# A helical minibinder against a bacterial DUF2283 domain-containing protein

The starting design was an 89-residue minibinder that laid its second and third helices across the strands of a bacterial DUF2283 domain-containing protein. All structures and binding effects described here were predicted by computation, and none was measured.

Target sequence: MRLHVAQEADALYLRLDDSKIVESEEVSPGIVLDFNADNQVVGVEFLHLSRRTPSVETEKLVFETVPSVAAR

Starting binder: SKERYRKYARKVLKIHEKAEKAGTFKKNAAKQIKKYLLEIINDPDISLEAILYAYTRILDLLEGYDGELVEEMKKIVKKAIKELEEALQ

Co-folded model of the target and the binder:
């Protein structure tokens, strides 16, 4: 999984896996979904981040996980 | 300069129009490729970094397709990306 922060493009792009994109659709203003051949979402693009209210700060990125409880 | 990369994008757009007429792409993918190309061509304030990002997105979309026109587009897009990466180092 790879997150691209393209500050100069005012965009974030999250790529979930390396499968090829065969379809791409802007599902709402500034949100693009990329789909593989199995119709699974493999990428999400957020555009016009500075135009949001509140605007998105991309210079700081906090990664948080919720601990999992291993099944026995 | 930026005009070099706009010239590449105009060349790709002409091929893309031929590929669209030939039914090469799914409708929404074709629309999205065109959108990125037009941002490179028409935004007077676009930075080299934003041009590079747009080309990487175009390449990602092209990689899901095959054919002579698609390979021609990929060749130009890859050349633009390589030159932009070198220019931005």
């Amino acid at each position: 999984m790879r997150l691209h922060v393209a500050q100069e493009a005012d965009a974030l792009y999250l790529r979930l896996d390396d499968s090829k994109i065969v379809e791409s659709e802007e599902v709402s203003p500034g949100i693009v979904l990329d789909f593989n051949a199995d119709n699974q979402v493999v990428g999400v693009e957020f555009l016009h981040l500075s135009r949001r209210t509140p605007s998105v700060e991309t210079e700081k990125l906090v990664f948080e996980t919720v601990p999992s409880v291993a099944a026995r | 300069s930026k005009e070099r990369y706009r010239k590449y994008a105009r060349k790709v757009l002409k091929i893309h129009e031929k590929a669209e007429k030939a039914g090469t792409f799914k409708k929404n993918a074709a629309k999205q490729i065109k959108k990125y190309l037009l941002e490179i061509i028409n935004d007077p304030d676009i930075s080299l970094e934003a041009i590079l990002y747009a080309y990487t997105r175009i390449l990602d979309l092209l990689e899901g397709y095959d054919g002579e026109l698609v390979e021609e587009m990929k060749k130009i897009v890859k050349k633009a990306i390589k030159e932009l990466e070198e220019a931005l180092q």

On the binder's helix 2 and the loop before it, K26, N28 and A29 gathered around target E23. Binder Q32 rested on target S24 and V32, while binder K35 and Y36 reached target E26 and E45, respectively. Helix 3 ran from target E8 and A9, past Y13, D34 and E45, to R15 and I21. Each step made one or more swaps in the parent, meaning the best design up to that point.

## The rim of the interface

Step 1 evaluated Y65L, and this binder was predicted to bind about as strongly as the parent. The loop tyrosine had lain against target V22 and hydrogen-bonded to its backbone, whereas leucine only grazed it. At target E23, binder N28 gained a backbone hydrogen bond and binder K26 lost contact. The tyrosine's bond seemed dispensable or compensated, but with no gain from the swap, Y65 stayed.

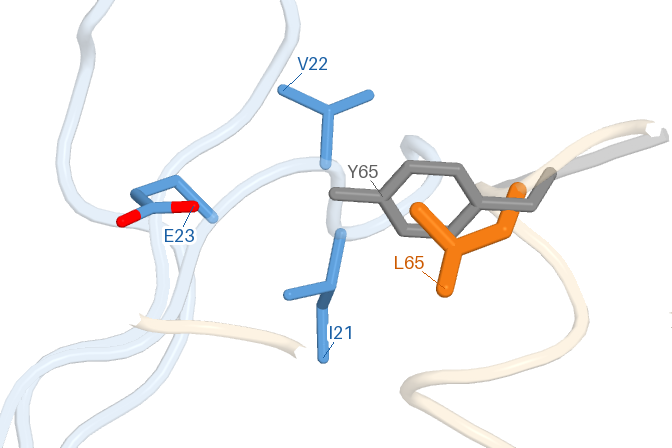
Y65L is shown with the old side chain in gray, the new one in orange, and target I21, V22 and E23 in blue. These views use one predicted model apiece and draw its polar contacts as dashes; the description keeps to bonds found in a majority of the models.

In the Q32E+E49K variant of step 2, the modelled interaction was weakened. K49 removed a like-charge pairing with target E8, which gained a hydrogen bond from binder S47. However, E32 lost target V32 and put a negative charge beside target E26, whose salt bridge with binder K35 disappeared. Binder Y36 and Y53 also sat less snugly against target E45. The new repulsion may have outweighed the relief, though neither swap was tested alone.

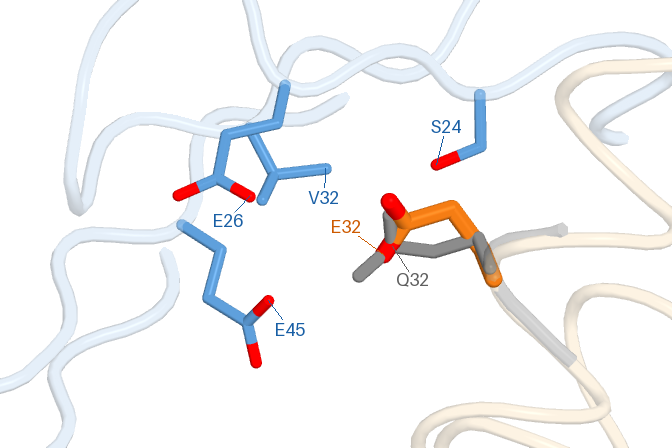
Q32E is shown with target S24, E26, V32 and E45.

## Helix 3 over the acidic patch

Step 3 made R57Q+L61E, and the binder was predicted to bind far worse. R57 had formed salt bridges with target D34 and E45 while leaning on and hydrogen-bonding to target Y13, and L61 had covered target I21 and S24. The variant could not be placed reliably, so its contacts were unknown. Removing a positive charge and adding a negative one near these carboxylates was a plausible cause.

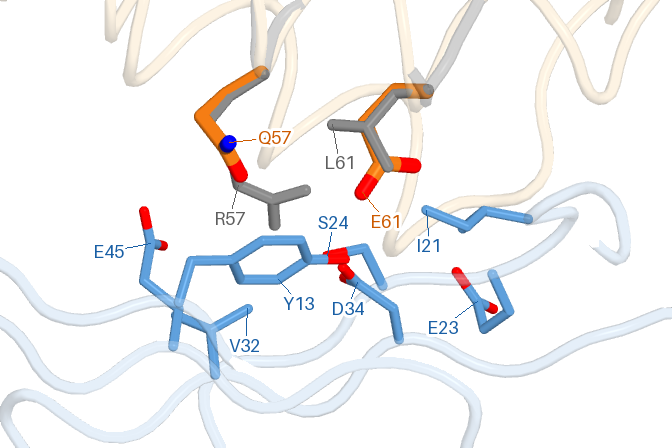
R57Q+L61E is laid onto the parent's pose, near target Y13, I21, S24, D34 and E45.

With R57L+G64L in step 4, predicted binding suffered severely. Leucine could not supply the arginine's salt bridges, and the other swap added bulk where glycine had just brushed target K20, I21 and V22. Again no dependable pose emerged, so lost charge and possible crowding could not be told apart. The starting design remained the parent.

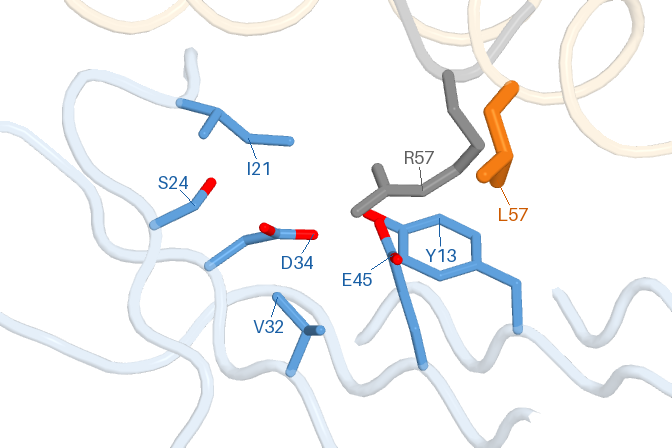
R57L is shown with target residues including Y13, D34 and E45.

## The start of helix 2

Adding N28G in step 5 made predicted binding tighter. Asparagine had rested against target E23 and E25, while glycine made a backbone hydrogen bond to E23. Dropping the side chain may have let the main chain settle more comfortably against the target's strand. Although binder L61 eased away from target I21 and S24, this variant became the parent.

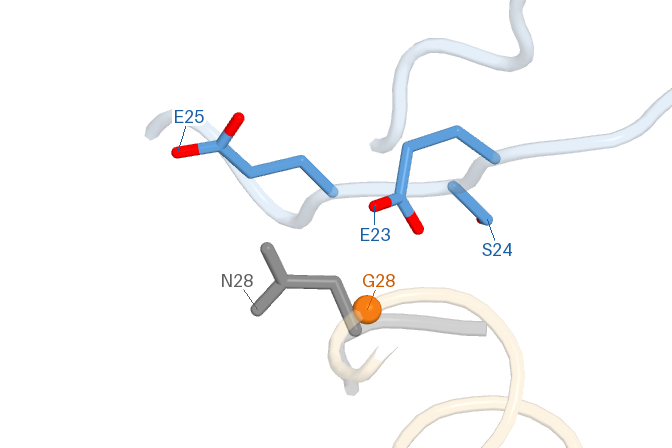
N28G is shown beside target E23, S24 and E25.

## Helix 3 against the target's helix

Step 6 evaluated A50V, which was predicted to bind more weakly than the parent. Alanine had sat against target A9. Valine touched both E8 and A9, but binder Y36 lost its close fit with target E45. A branched side chain may have been too bulky here, and valine is also less suited to a helix than alanine.

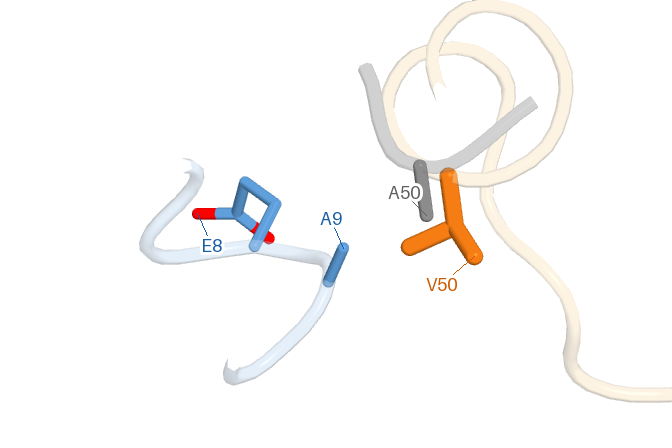
A50V is shown facing target E8 and A9.

In the A50R variant of step 7, the computed interaction was also weakened. Arginine kept contact with target A9 and hydrogen-bonded to its backbone. Yet binder Y36 again loosened from target E45, and binder D60 lost its salt bridge with target R15. Since both larger residues gained locally and lost farther away, a small one probably let the helices seat better. A50 was kept.

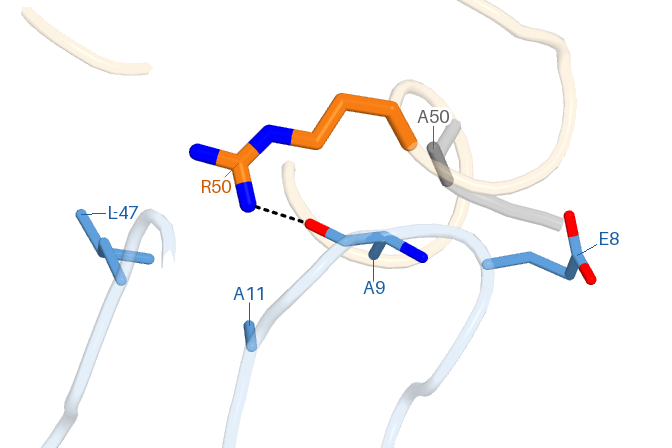
A50R is shown with target E8, A9, A11 and L47.

## Across the face of the strands

When step 8 made Q32S+L61I, the binder was expected to bind worse. Serine hydrogen-bonded to target S24 but gave up the glutamine's broader contact with S24 and V32. Isoleucine, like the leucine before it, only skimmed target I21 and S24. Binder D60 picked up target I21, while binder Y36 loosened from target E45. Lost coverage at position 32 was a possible cause, which this pair alone could not establish.

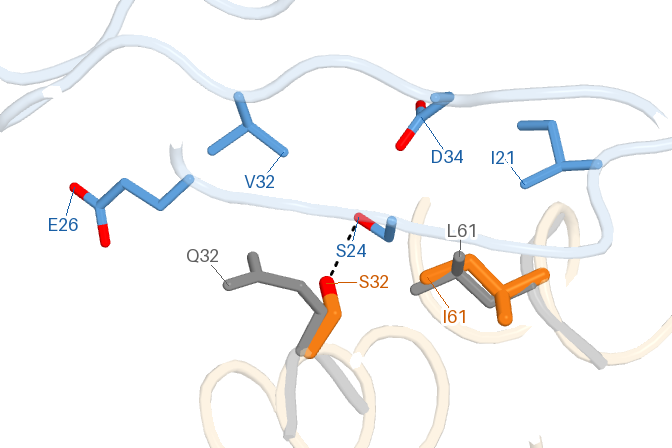
Q32S+L61I is shown with target I21, S24, E26, V32 and D34.

As for K26N+Q32L in step 9, predicted binding was essentially unaffected. N26 stayed against target E23 and added a hydrogen bond to the backbone of target V22, while L32 made only glancing contact with target S24, V32 and D34. Target E45 lay closer against binder R57 and less so against Y36 and Y53, and binder D60 met target I21. Gains and losses may have cancelled, and the parent was retained.

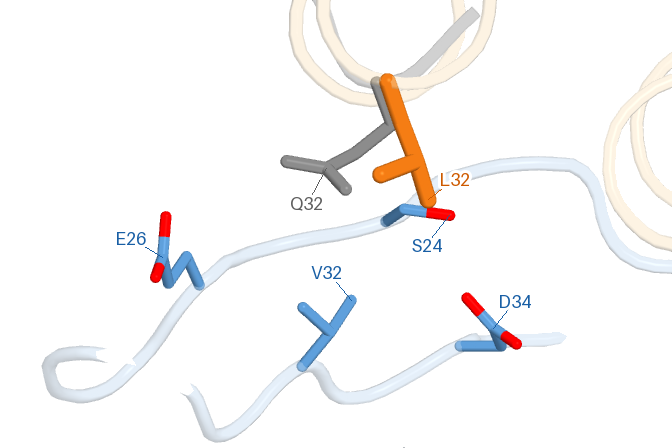
Q32L is shown with target S24, E26, V32 and D34.

Adding D60W in step 10 tightened the computed binding. The aspartate's salt bridge with target R15 gave way to an indole ring lying against target H4 and Y13. Binder R57 also settled against target E45 as binder Y36 and Y53 eased off it. An ion pair competes with water, so covering the target's rings with a broad aromatic side chain was plausibly worth more. W60 was carried forward.

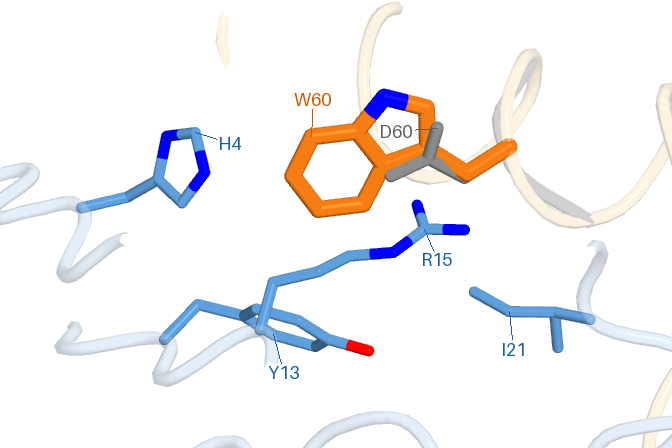
D60W is shown with target H4, Y13, R15 and I21.

Step 11 evaluated H16F+Y36R, and this binder was predicted to bind more strongly than the parent. R36 replaced the tyrosine's hydrogen bond to target E45 with a salt bridge, and binder Q32 and Y53 closed up on target V32 and E45, respectively. Position 16, in helix 1, had no lasting target contact before or after. The charge pair was the more visible explanation, but F16 could have helped through the binder's fold. Both swaps entered the parent.

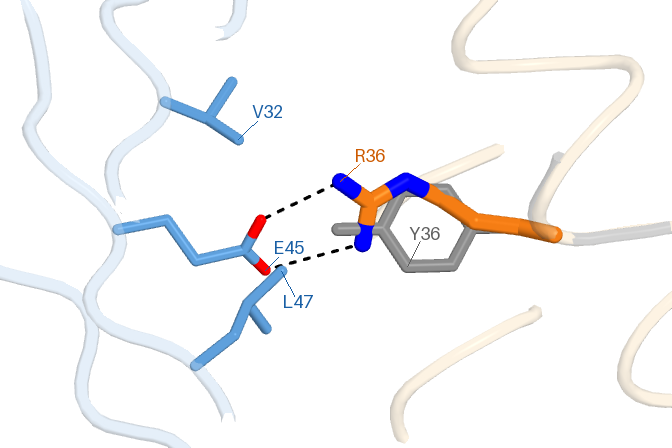
Y36R is shown with target V32, E45 and L47.

In the R57I+L61D variant of step 12, the modelled interaction was greatly weakened. Isoleucine still lay against target Y13, but the salt bridges to target D34 and E45 were gone. D61 replaced a lightly engaged leucine with a negative charge close to D34, and binder Q32 lost target V32. As in step 3, lost attraction and added repulsion probably worked together.

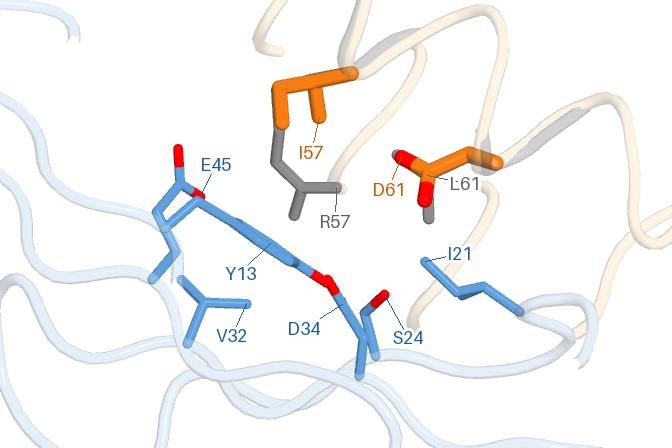
R57I+L61D is shown with target residues including Y13, I21, D34 and E45.

When step 13 made Y53W, the binder was predicted to bind about equally well. Tryptophan kept the tyrosine's contacts with target A6 and A9 and its hydrogen bond to E45, but traded close contact with target A11 and E45 for H4 and Y13. Binder W60 gained target I21, while binder Q32 lost target V32. The site appeared to accept either aromatic hydrogen-bond donor, and Y53 stayed.

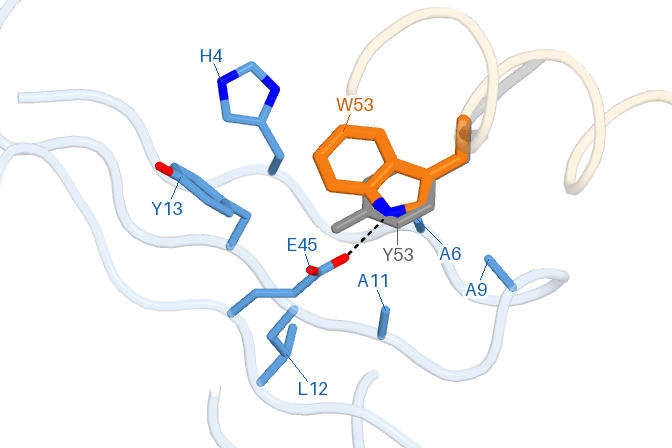
Y53W is shown with target residues including H4, A6, A9, A11, Y13 and E45.

## Around target S24 and D34

With G28S in step 14, computed binding was about unchanged. In place of the glycine's backbone bond, serine hydrogen-bonded to target E23 and to the backbone of target S24, against which it also rested. E23 gained a salt bridge with binder K26 but lost its bond to the backbone of binder A29. This looked like an even exchange of polar contacts, and G28 remained.

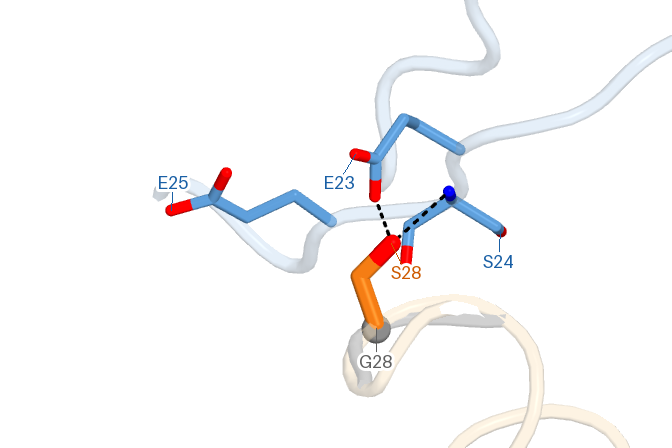
G28S is shown beside target E23, S24 and E25.

Adding L61I in step 15 made no appreciable difference to predicted binding. Both side chains merely brushed target I21 and S24, and only a faint contact with target D34 disappeared, so the parent stood. This pointed to Q32S as the likelier liability in step 8, although the parent had changed since then.

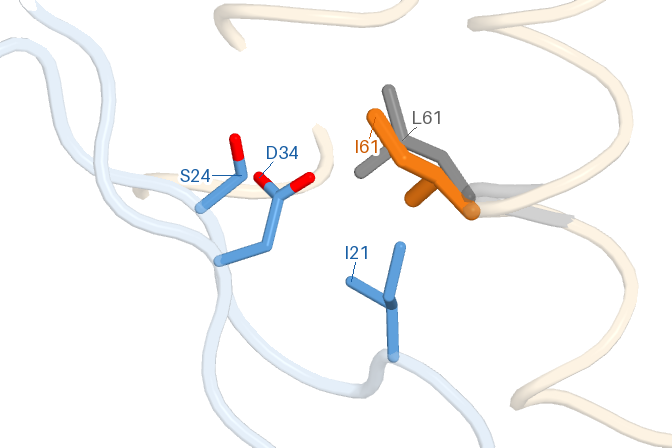
L61I is shown with target I21, S24 and D34.

Step 16 evaluated R57L alone, and this binder was predicted to bind more weakly than the parent. Leucine kept contact with target Y13 but lost the salt bridges to target D34 and E45, and binder Q32 slipped off target V32. Nonpolar contact apparently could not replace the arginine's charge, and R57 stayed. The drop was smaller than in steps 3, 4 and 12, suggesting that their accompanying swaps did further harm, though steps 3 and 4 also had a different parent.

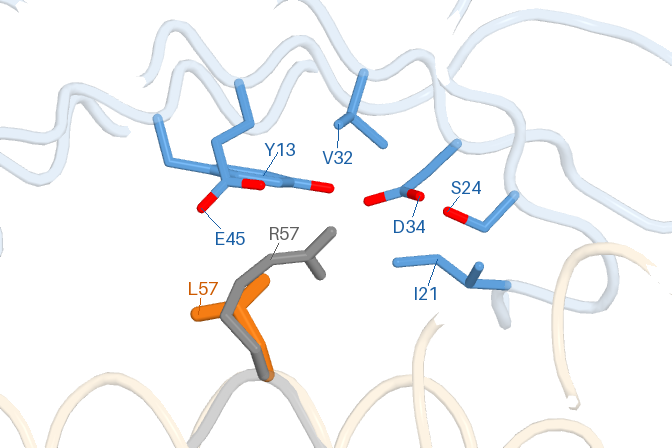
R57L is shown with target Y13, I21, S24, V32, D34 and E45.

## The interface as a whole

The best design was the one from step 11, carrying H16F+N28G+Y36R+D60W. It was predicted to bind far better than the starting design, and its interface was modelled with confidence.

Final binder: SKERYRKYARKVLKIFEKAEKAGTFKKGAAKQIKKRLLEIINDPDISLEAILYAYTRILWLLEGYDGELVEEMKKIVKKAIKELEEALQ

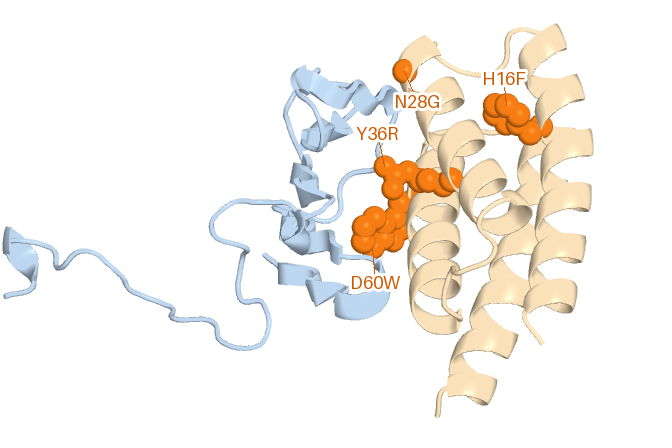
The final complex is shown with the target in pale blue, the binder in pale orange, and side chains that differ from the start as orange spheres.

Above all, the predictions favored positive charge facing target D34 and E45. Binder R57 bridged both, and every variant lacking it fared worse. R36 added a bridge to E45, although its benefit was never separated from that of F16. They also favored aromatic rings on helix 3: tryptophan at position 60 over target H4 and Y13, and tyrosine or tryptophan at 53, covering target A6 and A9 while hydrogen-bonding to E45.

Small residues were preferred at binder position 28, where glycine or serine met target E23, and at 50, where alanine met target A9. Glutamine at 32 was never bettered, while positions 61 and 65 tolerated isoleucine and leucine, respectively. The predictions argued against enlarging A50 and, on the evidence of paired swaps, against shortening Q32 to serine or placing acidic side chains at 32 and 61, beside target E26 and D34.